User: Which surface of this DUF4031 domain-containing protein from Cyanophyceae does the 82-residue minibinder cover?
Target: MAICVDFLVLQYPKSKQVARCGNLWCHLFEDAGDVEALHEFAIAIGLKKKYFQSHRFLPHYDLTPTLRARALKAGAIEKSSAEIVRKARLENRNA
Starting binder: SIEARKRRLAERSRGGLSAEVRRDVYELVRAIRESATSLEAFKRSADQLLQQFLLSDDELYELIERALDRAEARVRRAFPGQ

This is the structural model for those sequences.
């Protein structure tokens, strides 16, 4: 129902190419799993669909600090992804 | 430091769960618990750690989550009324 960004967190990627983009990343996601709305929003803020990560617990895009700020200006809200993924992992275990 | 421990865990866990990775998780969570000045500060640090490993293998994520849950119980006792 809403396009969300979580928090910037240091990541320690193995790839030097990813490390050149910086070590602070967050996720761009849609909190009800509406992937098409997510794609439309991501394209509007300058991401390409090929950067989409189709993870089973959190379909998302990875954002740099610059893109995170752009997403917030474009109407994304701040929301922790931890609870969403925790619920999805629990439901997967119980299925 | 806590960040150095986070880096070590990220690097050493790429090969999967091992006795060394398990020890790294417990030591990191203990450091976060010992550094917490409040329950709220602990919860922020715990959320950041869970987000760092959000999409890791189930075994690693669950190990971190359980360790954080146990540490939270201790922090609640250390900061009653929060």
């Amino acid at each position: 129902m809403a396009i969300c960004v979580d928090f910037l967190v240091l990541q320690y990627p193995k790839s030097k190419q990813v490390a050149r983009c910086g070590n602070l990343w967050c996720h761009l996601f849609e909190d009800a799993g509406d992937v098409e709305a997510l794609h439309e929003f991501a394209i509007a803020i300058g991401l390409k669909k090929k950067y989409f990560q189709s993870h089973r617990f959190l379909p998302h895009y990875d954002l740099t600090p610059t893109l995170r700020a752009r997403a917030l200006k474009a109407g994304a809200i701040e929301k922790s992804s931890a609870e969403i993924v925790r619920k999805a992992r629990l439901e997967n275990r119980n299925a | 430091s806590i960040e150095a421990r986070k880096r070590r865990l990220a690097e050493r866990s790429r090969g999967g769960l091992s006795a060394e990775v398990r020890r790294d998780v417990y030591e990191l969570v203990r450091a976060i618990r010992e550094s917490a000045t409040s329950l709220e500060a602990f919860k922020r640090s715990a959320d950041q750690l869970l987000q760092q490993f959000l999409l890791s293998d189930d075994e690693l994520y669950e190990l971190i989550e359980r360790a954080l849950d146990r540490a939270e119980a201790r922090v609640r006792r250390a900061f009653p009324g929060q």

Advisor: It covers loops around the target's D6 to K14 and H55 to R56, the strand residue H27, and a helix bearing R86, R89 and R93. All structures and binding effects here are computed, not measured.

User: The first round makes R14P and D58H. The binder's R14, in helix 1, hydrogen-bonds to the target's Y12 backbone and touches K14; D58, in helix 4, forms salt bridges with target R56 and R89. Do the edits weaken the interaction?

Advisor: Yes, the predicted interaction weakens greatly. Proline makes no lasting contact, and histidine keeps only a hydrogen bond to target R89. Lost charge pairing and a proline-strained helix could both contribute.

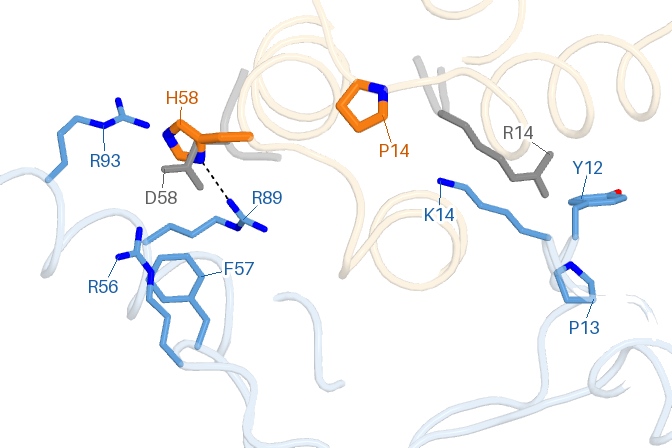
D58H and R14P near target Y12, K14, R56 and R89, with old side chains gray, new ones orange and target residues blue. Dashes in these pictures mark polar contacts in a single prediction; only those that persist from model to model count as bonds in the text.

User: R14E comes with Q51W. The binder's Q51, in helix 3, hydrogen-bonds to the target's D6 and F7 backbone and nestles against V9 and H27. Is this a weaker binder?

Advisor: Much weaker, by prediction. No reliable bound arrangement emerges, so new contacts are unknown. Tryptophan may be too bulky there, but the charge reversal could also matter.

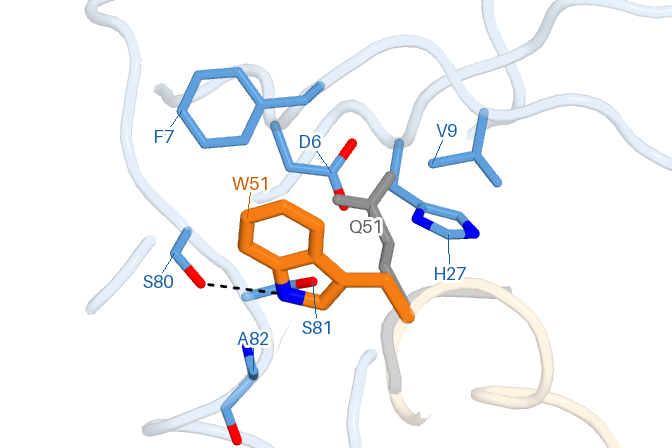
Q51W beside target D6, F7, V9 and H27.

User: The binder's E65, in helix 4, forms a salt bridge with target R86. With E65R, is the complex more or less stable?

Advisor: About equally stable in the model, so the starting design remains the current lead. Arginine finds no consistent partner, while binder D58 trades target R56 for R93. That salt bridge to R86 seems dispensable.

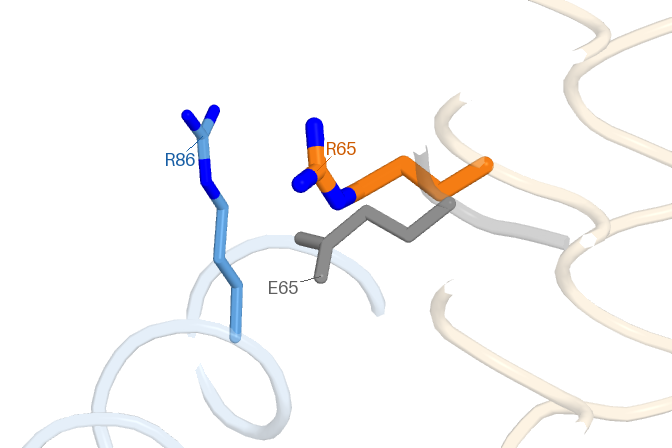
E65R beside target R86.

User: Are A10Y and R14Y tolerated without loss of affinity? The binder's A10 rests against target Y12, which R14 also holds.

Advisor: No, predicted affinity falls sharply. The tyrosine at 10 still meets target Y12, but the one at 14 only grazes K14, and binder Q51 loses its bond to the F7 backbone. Rings apparently replace these contacts poorly.

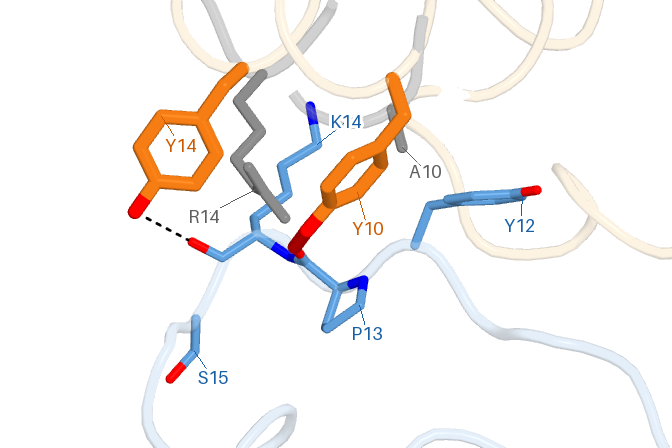
A10Y and R14Y near target Y12, P13 and K14.

User: How do L55V and E65K change engagement? The binder's loop residue L55 touches the target's H55, and E65 pairs with R86.

Advisor: They weaken modelled engagement. Valine contacts target H55 and L58 and adds a backbone hydrogen bond to H55; lysine only brushes R86. Binder Q51 also shifts its bonding. Since arginine at 65 is tolerated, charge reversal alone is an unconvincing explanation.

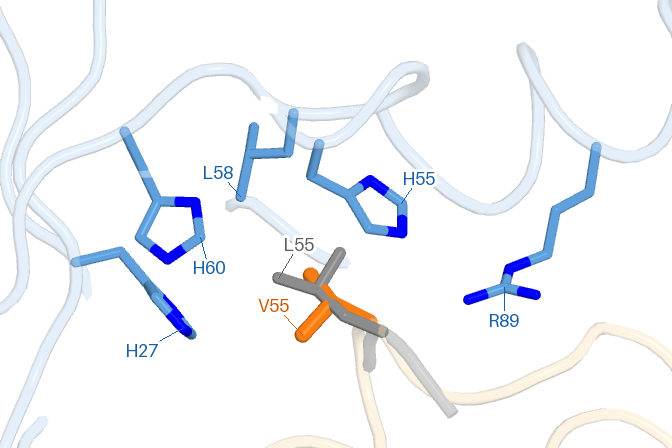
L55V near target H55, L58 and H60.

User: Judge R7M with Q51S: does binding drop? The binder's R7, in helix 1, lies against target Y12, and Q51 bonds to D6 and F7.

Advisor: Yes, computed binding drops steeply. Methionine preserves the Y12 contact, but serine holds nothing steadily, and binder R14 loses its backbone bond. Serine is probably too short to reach glutamine's partners, though neither edit is isolated.

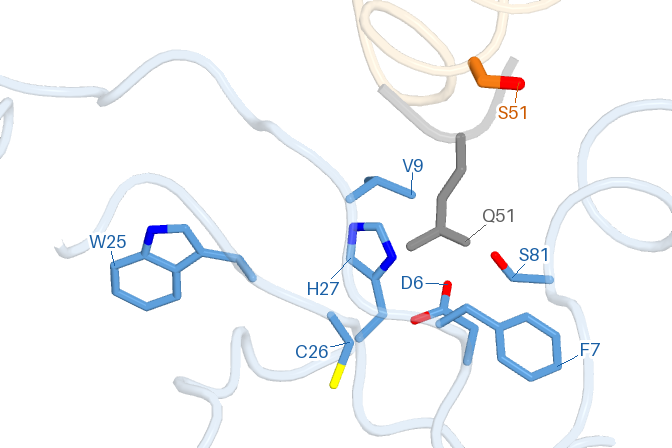
Q51S near target D6, F7, V9 and H27.

User: Do R7D and Y61Q weaken the interaction? The binder's R7 touches target Y12, and Y61, in helix 4, leans on R89.

Advisor: Yes, the prediction is weaker. Aspartate hydrogen-bonds to target Y12 and pairs with K14, while glutamine bonds to R89. However, binder E3 and R14 lose their bonds to Y12. The new polar contacts may not repay those losses and the missing aromatic ring.

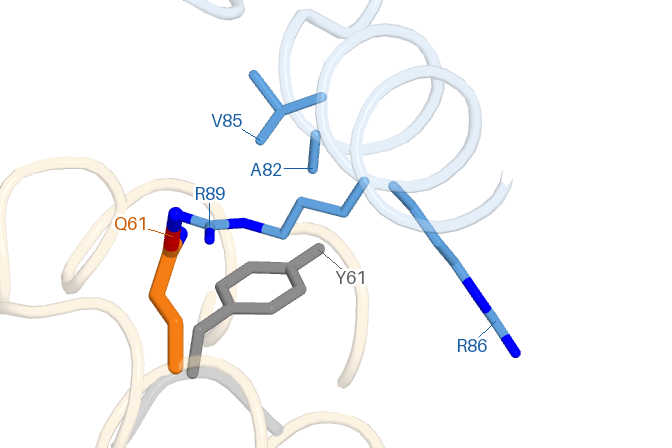
Y61Q near target V85, R86 and R89.

User: Might E3D with D58L make a weaker binder? The binder's E3, in helix 1, touches target L10 and bonds to Y12; D58 bridges R56 and R89.

Advisor: Yes, weaker as modelled. The shorter aspartate scarcely reaches target Y12. Leucine lies against R89 without pairing with its charge, and binder S56 loses its backbone bond to R89. Reach and charge plausibly both count.

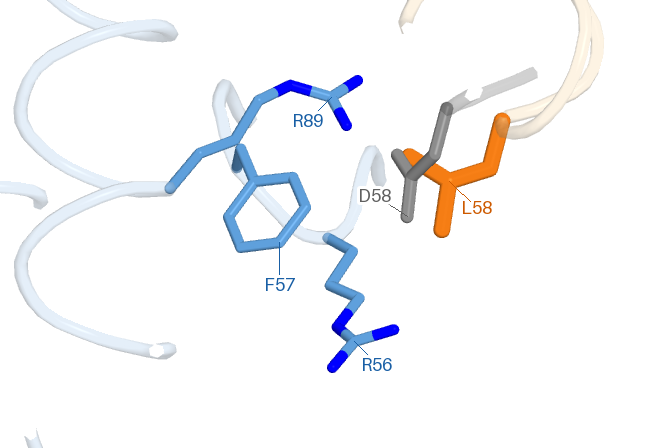
D58L beside target R56, F57 and R89.

User: The binder's L50, in helix 3, has no persistent target contact. Does L50Y make the complex more or less stable?

Advisor: Far more stable, the prediction says, and this becomes the current lead. Tyrosine settles against target A82 and R86, probably covering helix surface that leucine leaves open in this design. As a lone edit, it earns the credit.

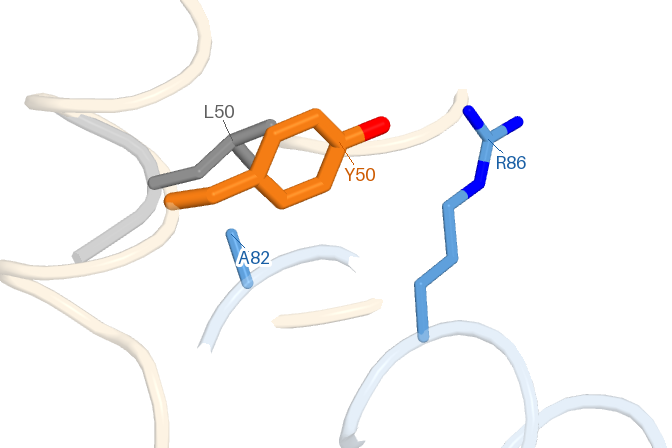
L50Y beside target A82 and R86.

User: Are Y50L and S56G tolerated together? The binder's Y50 covers target A82 and R86, and the backbone of its loop residue S56 bonds to R89.

Advisor: No, predicted affinity is lost. Leucine only skims target A82 and R86, and glycine hardly meets R89. Losing the ring may cost contact here, while glycine may loosen the loop.

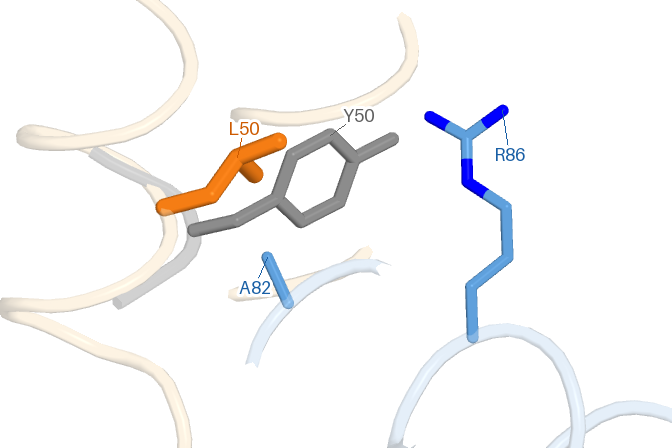
Y50L near target A82 and R86.

User: How do D47S and L54Y change engagement? In the current lead, D47 in helix 3 bonds to target S80, and loop residue L54 touches S81 and V85, its backbone bonding to R89.

Advisor: Computed engagement weakens greatly. Serine loses the S80 bond, while tyrosine keeps leucine's contacts and adds a bond to the target's A82 backbone. The contacts don't readily explain so large a fall.

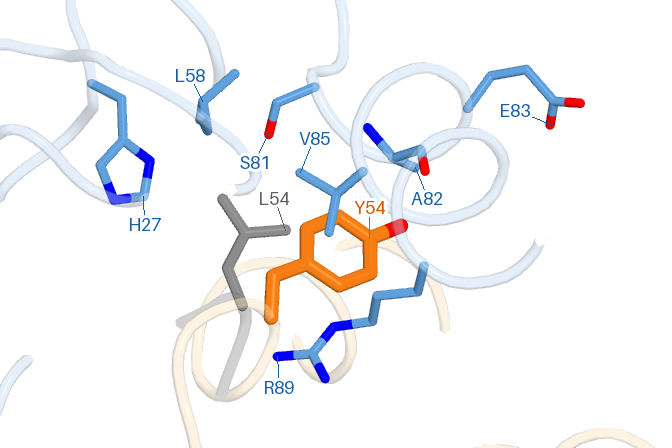
L54Y near target S81, A82, V85 and R89.

User: Judge L54Y paired with R14Y, replacing the leucine against target S81 and V85 and the arginine bonded to Y12. Does binding drop?

Advisor: Yes, predicted binding drops heavily. The tyrosine at 14 has no stable partner. The one at 54 bonds to target H27 and touches L58 and V85, while binder D47 releases S80. The larger ring may displace its neighbours, but it is never tested alone.

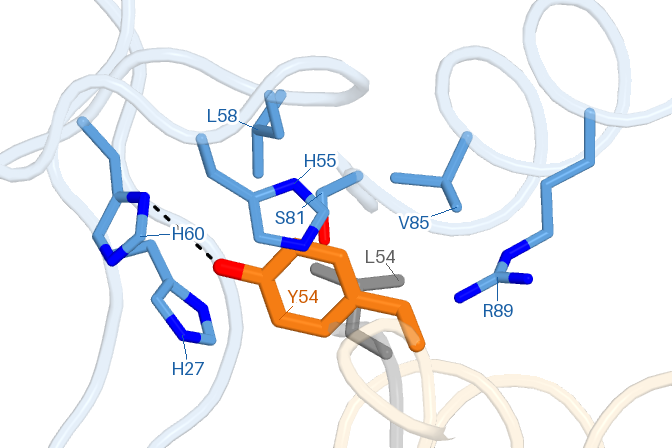
L54Y near target H27, L58, V85 and R89.

User: Do Q51N and Y61D weaken the interaction? The binder's Q51 bonds to target D6 and F7, and Y61 lies along R89.

Advisor: Yes, greatly in the prediction, which yields no trustworthy placement of the binder. Asparagine keeps the amide with less reach, and aspartate removes a ring; either could be responsible.

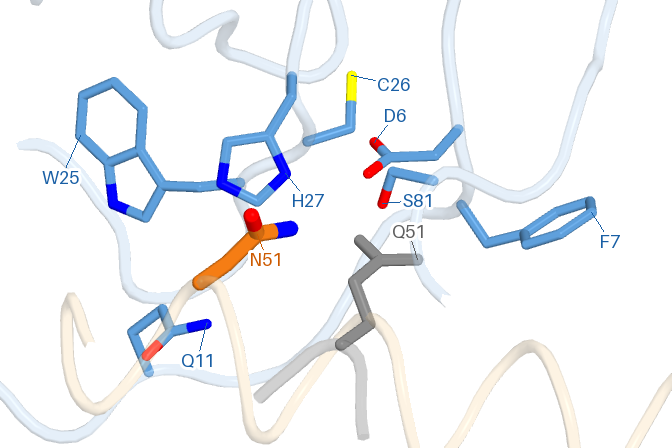
Q51N laid onto the earlier design's pose, near target D6, F7 and H27.

User: Would D58L with E65S give a weaker binder? The binder's D58 pairs with target R56 and R89, and E65 now with R86 and R93.

Advisor: Far weaker, as computed. Leucine just brushes target R89, serine has no regular contact, and binder D47 loses S80. Removing both acids probably leaves the target's arginines poorly matched.

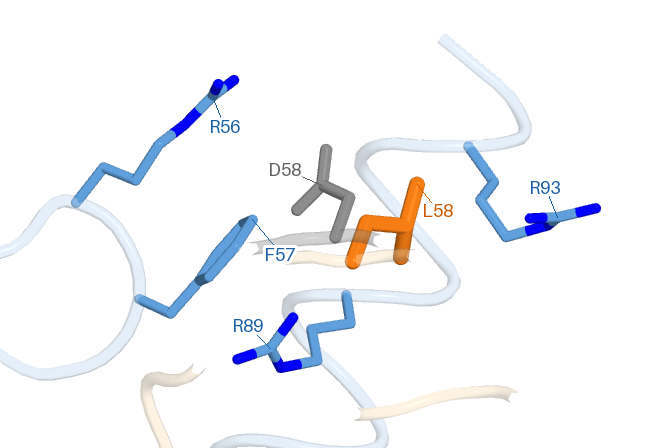
D58L near target R56, R89 and R93.

User: With L55H and R70E, is the complex more or less stable? The binder's L55 touches target H55, while R70, in helix 4, has no sustained contact.

Advisor: More stable by prediction, making this the current lead. The new histidine only grazes target H55 and H60, and glutamate stays unengaged. Binder D47 gains target A82, and Q48 gains F7 and V9, although the loop's backbone bonds to R89 disappear. A slight reseating or more favorable overall charge may explain it.

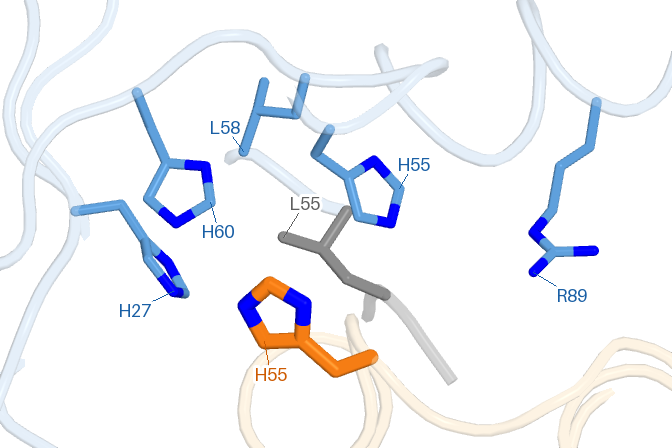
L55H near target H55 and H60.

User: Are V29A and Y50L tolerated? The binder's V29, in helix 2, makes no steady contact; Y50 touches target A82 and R86 and now hydrogen-bonds to R86.

Advisor: Yes, predicted affinity even improves, and both edits enter the current lead. Alanine remains unengaged and leucine touches target A82. Binder R44 gains target F7, Q52 bonds to Q11, and E62 pairs with R89. Tyrosine's advantage seems to depend on its surroundings, and neither edit can take sole credit.

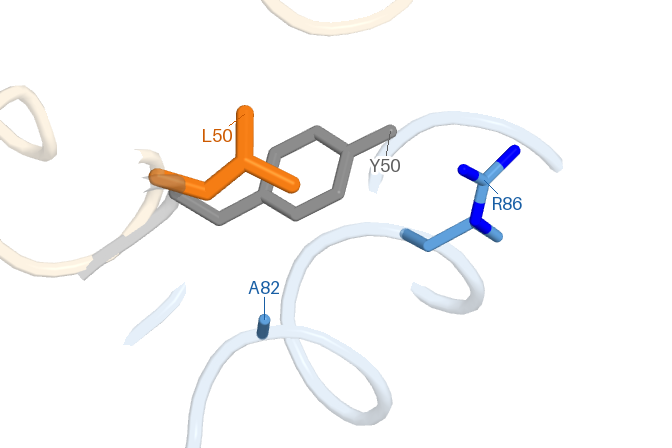
Y50L beside target A82 and R86.

User: How do R7E and D58W change engagement? The binder's R7 rests on target Y12, and D58 pairs with R56 and R89.

Advisor: They greatly weaken modelled engagement. Glutamate touches target Y12 and pairs with K14, but binder E3 and R14 lose their Y12 bonds, as with R7D. Tryptophan contacts target F57 and R89, which probably cannot make up for the salt bridges.

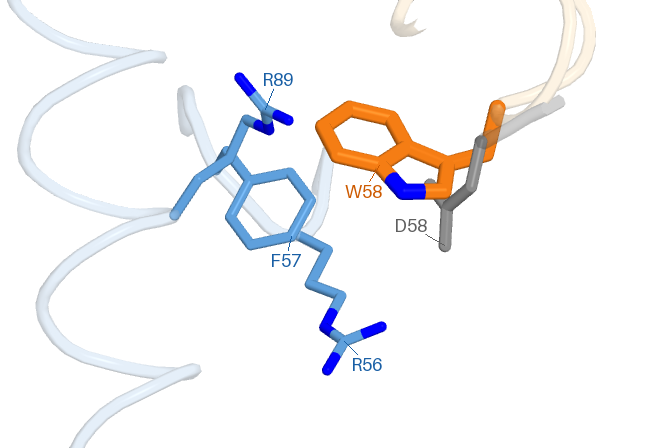
D58W beside target R56, F57 and R89.

User: Which design comes out best, and what does this target want?

Advisor: The best carries V29A, L55H and R70E, with leucine restored at 50. It is predicted to bind far better than the start, with a confidently modelled interface.
Final binder: SIEARKRRLAERSRGGLSAEVRRDVYELARAIRESATSLEAFKRSADQLLQQFLHSDDELYELIERALDEAEARVRRAFPGQ

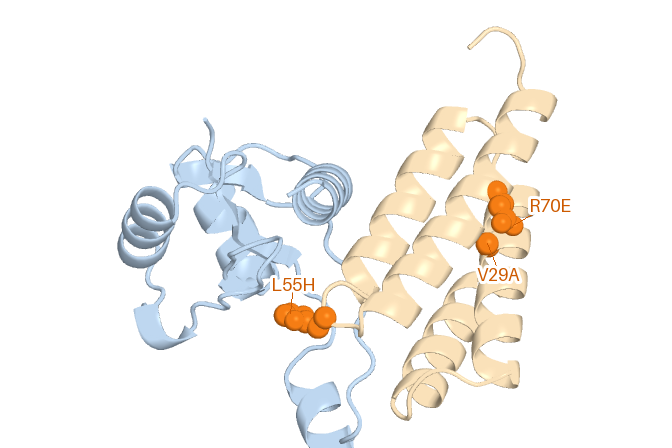
The final complex, with the target pale blue, the binder pale orange and side chains that differ from the start as orange spheres.

The predictions favor glutamine at binder position 51, reaching target D6 and F7, and E3, R7, A10 and R14 gathered around target Y12. They favor aspartate at 47 for target S80, leucine at 54 against V85, and tyrosine at 61 along R89. Facing the target's arginines, they favor acids, especially D58, supported by E62 and D69; position 65 is more forgiving, and 50 takes tyrosine or leucine depending on context.

They disfavor resizing Q51, replacing R14, removing the charge at 58, putting an acid at 7, or enlarging L54 to tyrosine. Those warnings all come from paired edits, so each position's share remains uncertain.